Designing a minibinder against LptA

How can a small protein hold on to an exposed strand edge while also suiting the greasy and charged side chains beside it? Backbone hydrogen bonds need alignment, nonpolar groups need cover, and buried polar groups need partners. That is the problem posed by this site on LptA, the periplasmic lipopolysaccharide transport protein, here from Nitrosophilus.

Target sequence: MSIKKIVTYMFLVSLSLFAADVEITSKAFEADEKKLISIFTGDVDIKKGKDRIKAQKVIVYFDKDRKPIKYEAFKNVKFKIVLDDNKSYEGKAQKIVYLPSKLEYILEKDVFILQKPEMRKIYGEKIVVNRLTGQASVKGDKDKPVKFIFKIEENSTKVDK

Starting binder, 63 residues: MSIRIRLEPSPEFLAALRANGVHVSTRPDDDGDRDLTIRLPNEQHAAVLFTVYIEAVRRQRRR

Backbone model:
């Protein structure tokens, strides 16, 4: 079994206000040239800035110019997405898709989100979080209605089921 | 079939990654398994990891 190893370097990219290290810990790494993907398996832990995703498997998709265009995280995914200093979404899903070109997270299947600091609990089948705008769009399924559990204060649209 | 080859980490492979800003470290856990920690300056450097890995795989295959 081949094992993937990493190398260190330092760069002028560190001068960018938004430059953030990406750190990926896993048991294994491999790539598939024909499918243009990289695969991380085994207790995958991704840290990007203040964002964190833990999953059993992560796939990175590349276009023909080998530019990363999509990240997928699978199976008992836990996450924290920090929108600004005090606002965040935390929770779990069975799958998370990240689209770098849109700065967009798509959370799918058995989704639970705790929105802080409001402590708002959101359950759903598919939830789209735009990191740039901070907006979350909730989609339901005919067989799995959307649940909202609000602490208060704001307009509620659903009751907990 | 997709080509899925796990590569033994060699000093040359690690050096190629390092020269392009990708850092890998390993840490054995208590069970003897290994944790690979991969540090990228930004998400675009995932391309470097992919490219260097594929190039290394190609060098291991017969031409």

All structures here are computed, and the binding verdicts are calculated from them, not measured. Each step makes substitutions in the template, meaning the best binder so far, and is compared with it.

1. Do G21M and L40K help or hurt? Binder G21 has no steady target contact, while L40 packs against target V22 and pairs with its backbone. They hurt, by prediction, leaving no reliable bound model. A charge beside valine is a plausible cause, though G21M may contribute.

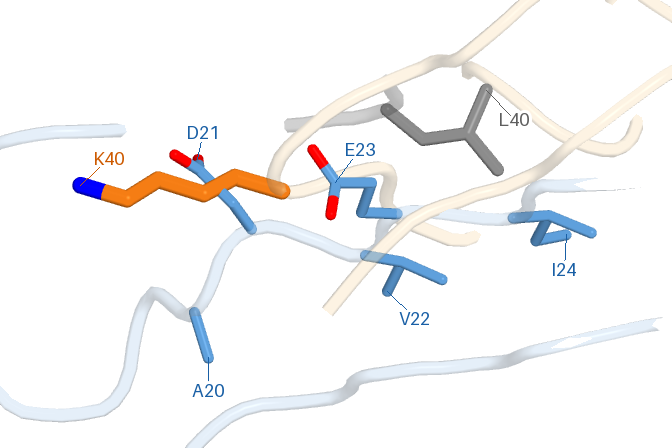
L40K laid onto the template's pose near target V22 and I24, with the old side chain gray, the new one orange and target residues blue. Only one of the repeated predictions is pictured each time, with dashes for its possible hydrogen bonds; a bond that most other predictions lack is treated as absent in the text.

2. Are L49R and I54L a gain or a loss? Binder L49 rests on target F29 and F40, and I54 on target A31 and E33. Seemingly a loss in predicted binding, with the binder's placement uncertain. Arginine probably suits the two aromatic rings poorly, but its effect is not isolated.

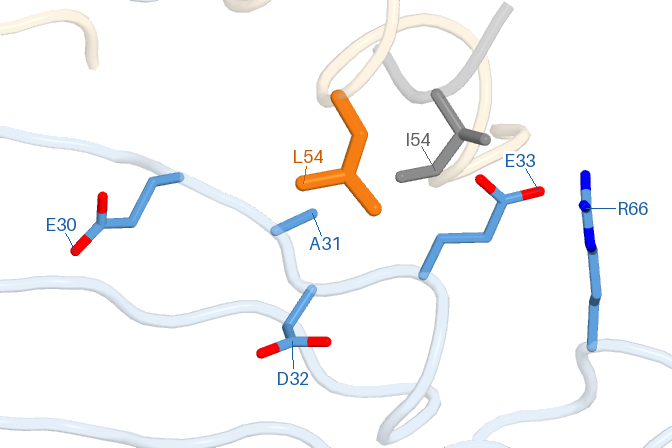
I54L laid onto the template's pose near target A31 and E33.

3. Which is predicted to bind more tightly, the template or the variant with L7A and F50Y? Binder L7 lacks steady contact, while F50 touches target A31, D32, E33, L36, I37, F62 and R66. Neither; the predictions look equivalent, so the template stays. Y50 keeps all but D32 and E33, and binder P41 gains a backbone hydrogen bond with target D21. Position 50 apparently accepts a more polar ring.

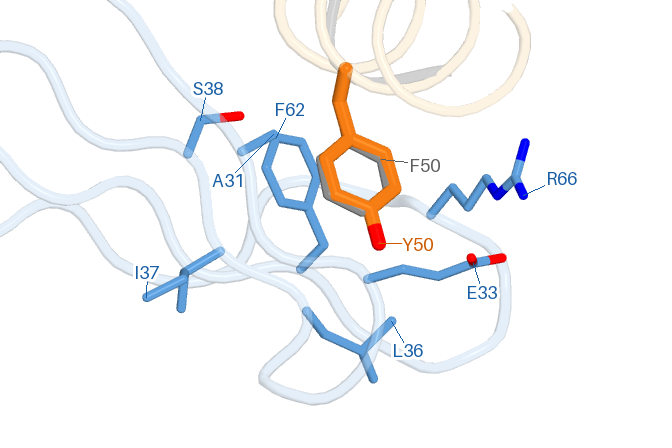
F50Y among target A31, L36, I37, F62 and R66.

4. If only improvements are kept, do V24I and P41K qualify? Binder V24 has no regular partner, and P41 grazes target A20 and D21. They don't; predicted binding falls and no dependable pose emerges. Such sparse contacts do not explain the loss.

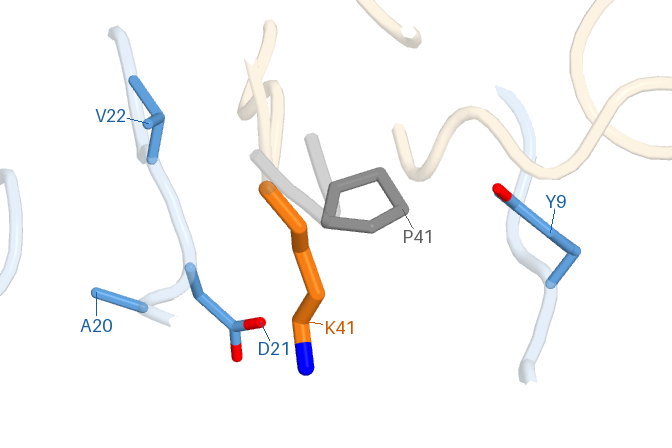
P41K laid onto the template's pose near target A20 and D21.

5. Is the pair L17F and L49V predicted to be affinity-enhancing, reducing or neutral? Binder L17 makes no lasting contact, and L49 lies against target F29 and F40. Affinity-reducing, as modelled, with no trustworthy pose. A second setback involving position 49 suggests that leucine's shape matters, although L17F could disturb the binder's own fold.

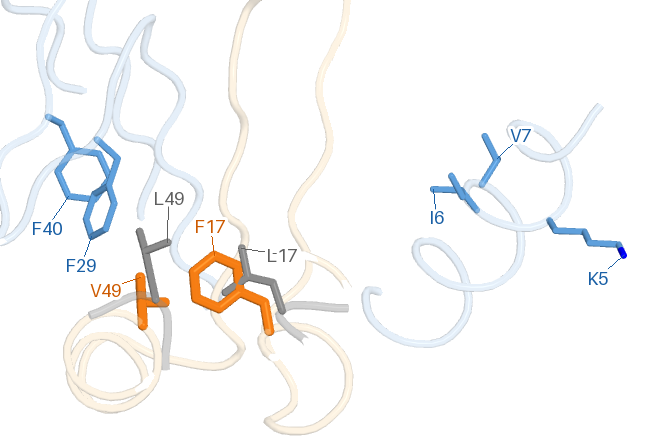
L49V and L17F, shown with target residues including F29 and F40.

6. Are L7M and I54L tolerated without loss of computed affinity? Binder L7 has no stable contact, and I54 meets target A31 and E33. No, predicted affinity drops and the pose is unresolved. I54L has now appeared in two losing pairs, hinting that isoleucine's branching fits better, though it is never tested alone.

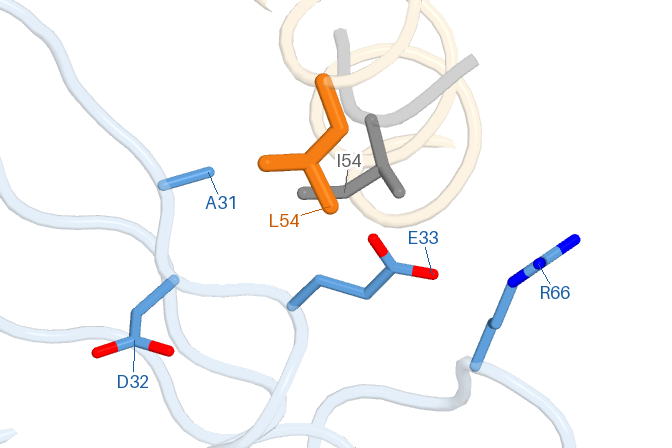
I54L near target A31, D32 and E33.

7. Do R18G and F50L help or hurt? Binder R18 has no steady partner, while F50 fills the pocket around target A31, I37 and F62. They are predicted to hurt, and no convincing complex forms. The pocket may need a flat ring, or glycine may loosen the binder's first helix.

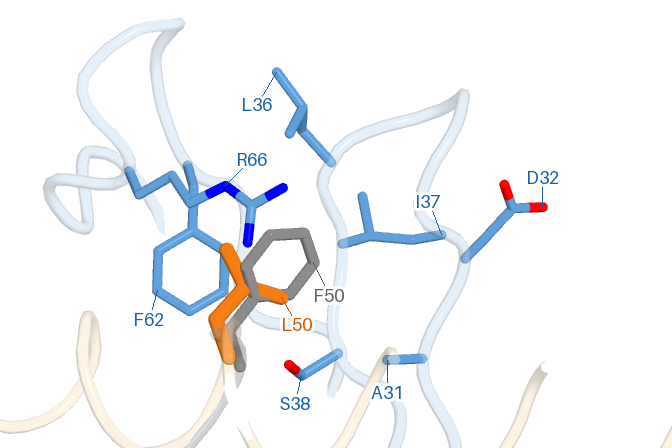
F50L beside target A31, I37, F62 and R66.

8. Would V24H and D33E be a gain or a loss? Binder V24 lacks consistent contact, and D33 only brushes target K27. Seemingly a loss, since computed binding weakens and the docking is uncertain. The contacts offer no clear reason.

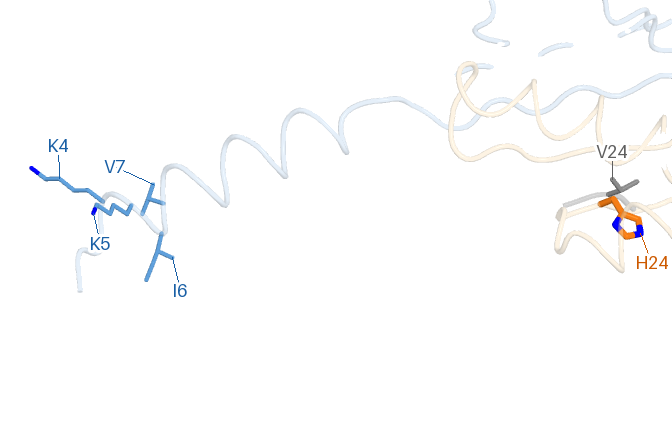
V24H with target K4, K5, I6 and V7.

9. Which is expected to bind more tightly, the variant with L36E and E43M or the template? Binder L36 pairs backbones with target S26, and E43 makes a backbone hydrogen bond to target Y71. The template, according to the prediction, and the variant has no reliable pose. Both original bonds use backbone atoms, so any disruption may be indirect, through strand shape or side-chain packing.

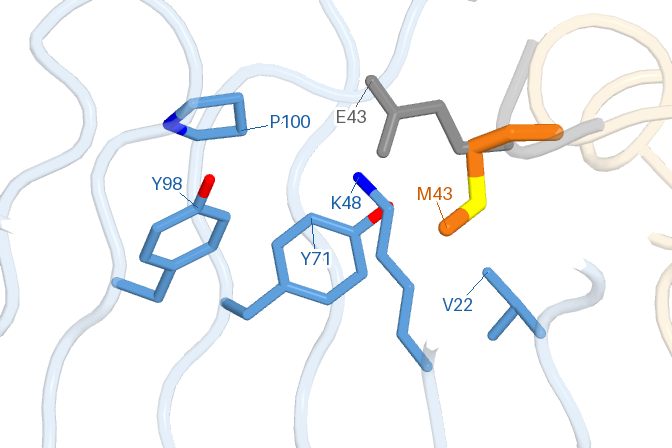
E43M near target V22, K48 and Y71.

10. Do V24A and I38L qualify as an improvement? Binder V24 has no steady contact, while I38 pairs backbones with target I24. They don't; expected binding goes down, without a credible pose. Isoleucine favors strands more than leucine does, but every pair that changes V24 also loses, so either substitution could be responsible.

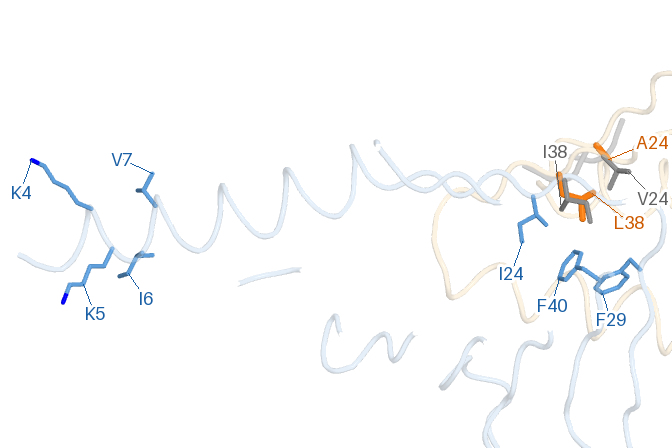
I38L and V24A, shown with target residues including I24, F29 and F40.

11. How should A15V and G21W be categorised? Neither binder residue touches the target consistently. Affinity-neutral, by prediction, so the template is unchanged. The new side chains also find no steady partner, although binder L7 now packs on target F29. Added bulk seems to achieve little outside the interface.

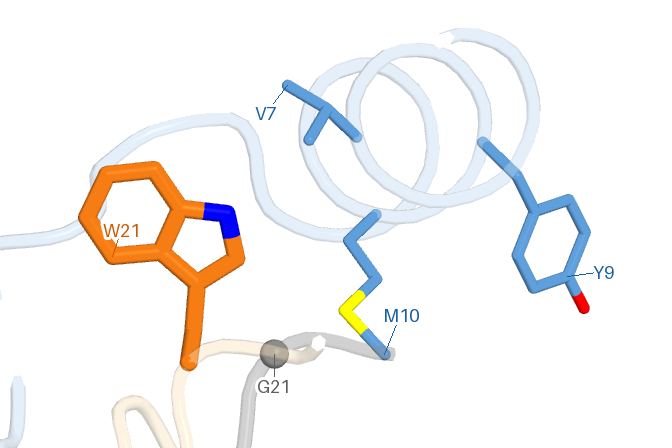
G21W with target V7, Y9 and M10.

12. Are A46L and F50H tolerated? Binder A46 touches only target F62, while F50 sits among target A31, L36, I37, F62 and R66. Yes, and predicted affinity improves greatly, making this the new template. The pose shifts, and L46 reaches target F40, V60, F62 and Y71. H50 retains those five neighbors and hydrogen-bonds to target S38 and the I37 backbone. Binder E43 also gains a hydrogen bond to target Y71. Filling a hydrophobic hollow and satisfying polar groups could both help; their shares cannot be separated.

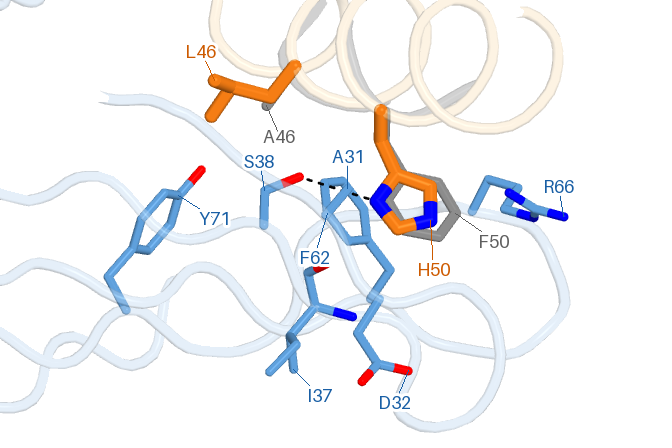
F50H and A46L with target I37, S38, F62 and Y71.

13. Do L40Y and Q44F help or hurt? Binder L40 covers target V22 and pairs with its backbone, while Q44 skims target K67 and P68. They hurt badly in the prediction, with no dependable pose. Tyrosine's hydroxyl may lack a partner on this nonpolar patch, or F44 may crowd the target's loop.

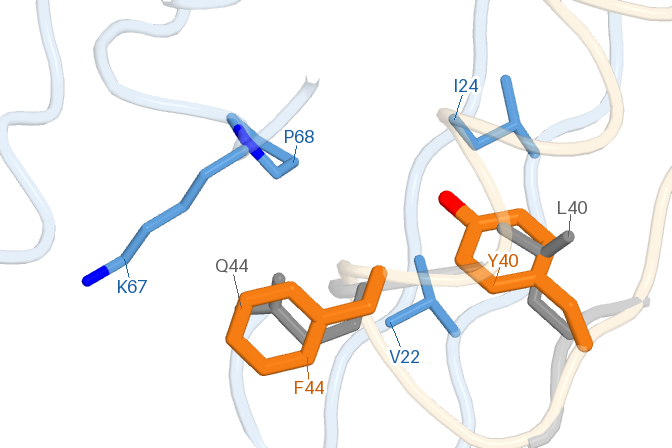
L40Y and Q44F near target V22, I24, K67 and P68.

14. Are T37V and L40F a gain or a loss? Binder T37 packs on target E23 and hydrogen-bonds to T25, while L40 lies on target V22. Seemingly a gain in predicted binding, and both enter the template. V37 keeps the E23 contact but loses the hydrogen bond. Binder F40 preserves the backbone pairing and covers target I24 as well as V22. Hydrogen bonds from binder R4 to target T41 and binder E43 to target Y71 disappear. Broader nonpolar coverage and valine's preference for strands may outweigh these losses.

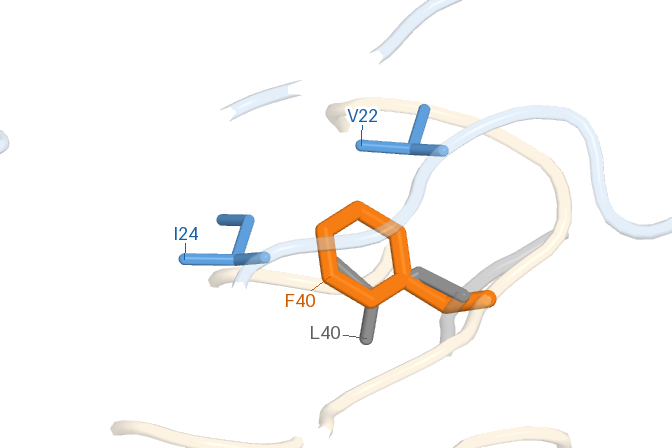
L40F beside target V22 and I24.

15. Which is predicted to bind more tightly, the template or the variant with L49I and Y53F? Binder L49 touches target F29 and F40, and Y53 lies along target F29, E30 and A31. The template, as modelled. F53 keeps its neighbors, but I49 loses target F40, and binder I54 loses target D32. New contacts from binder S2 and R4 do not appear to compensate. Leucine's reach probably matters, consistent with the arginine and valine results, though Y53F may contribute.

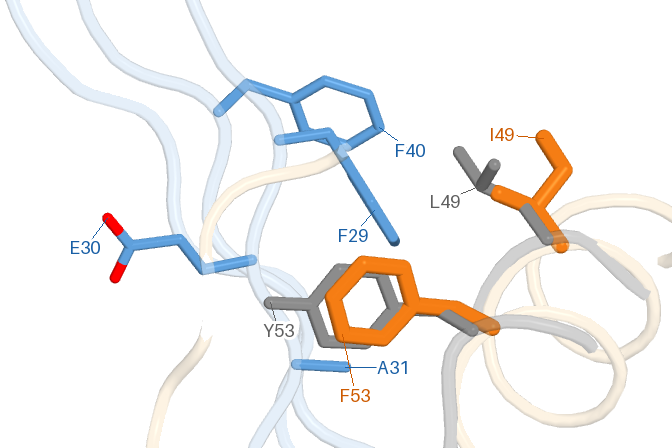
Y53F and L49I with target F29, E30, A31 and F40.

16. Do P9G and D35E qualify as an improvement? Binder P9 has no regular contact, while D35 packs on target T25 and forms a salt bridge with K27. They qualify; predicted binding rises, and both join the template. G9 still has no steady partner, and E35 keeps T25 but loses the salt bridge. The contacts do not account for the gain.

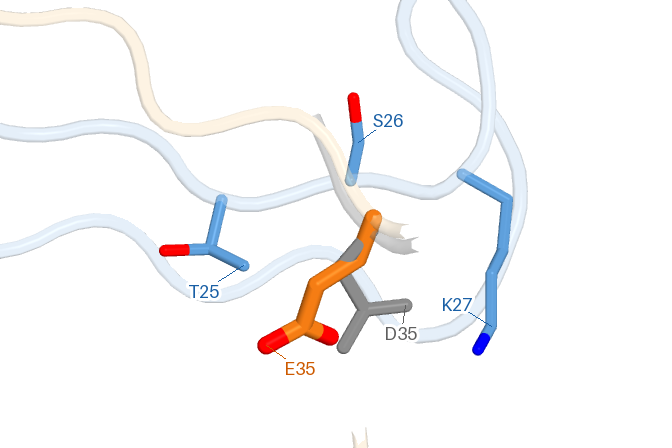
D35E near target T25, S26 and K27.

17. Is the pair E43P and L46I expected to be affinity-enhancing, reducing or neutral? Binder E43 now packs on target K48 and forms a salt bridge with it, while L46 meets target F40, V60, F62 and Y71. Affinity-reducing, by prediction, so the template stands. P43 touches target V22 and K48 without the salt bridge, and I46 trades target Y71 for P68. Either the lost charge pairing or the altered fit could be the cause.

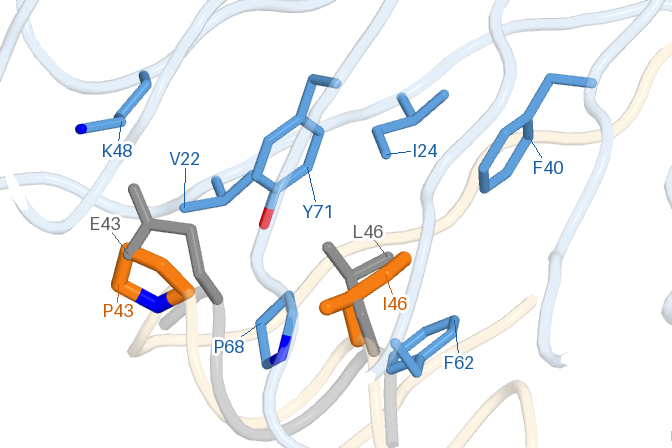
L46I and E43P with target F40, K48, F62, P68 and Y71.

The best design overall comes from step 16 and carries P9G, D35E, T37V, L40F, A46L and F50H. It has a confidently modelled interface and is predicted to bind far better than the starting binder.

Final binder: MSIRIRLEGSPEFLAALRANGVHVSTRPDDDGDRELVIRFPNEQHLAVLHTVYIEAVRRQRRR

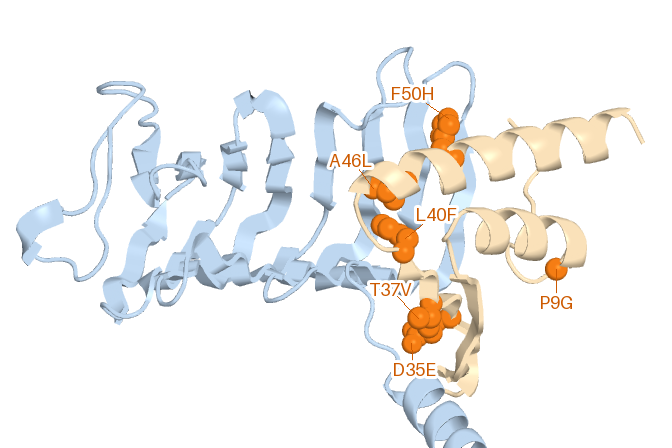
The final complex, with the target pale blue, the binder pale orange and side chains that differ from the start as orange spheres.

What does this target want from a binder? The predictions favor a strand whose positions 36, 38 and 40 pair with the backbone of target S26, I24 and V22, with phenylalanine at 40 covering target V22 and I24. Beside it, they favor a helix with leucine at 46 against target F40, V60, F62 and Y71, and leucine at 49 spanning target F29 and F40. Position 50 appears to need a ring, with histidine offering hydrogen bonds to target I37 and S38. Binder Y53 and I54 complete the packing around target A31.

Around this core, the best model pairs opposite charges: binder R4, D29, R39, E43 and R58 meet target E30, K27, E23, K48 and E33, respectively. The predictions discourage lysine or tyrosine at 40, replacing L49, leucine at 50 or 54, and combining proline at 43 with isoleucine at 46. Because every substitution is tested in a pair, these single-position preferences remain inferences.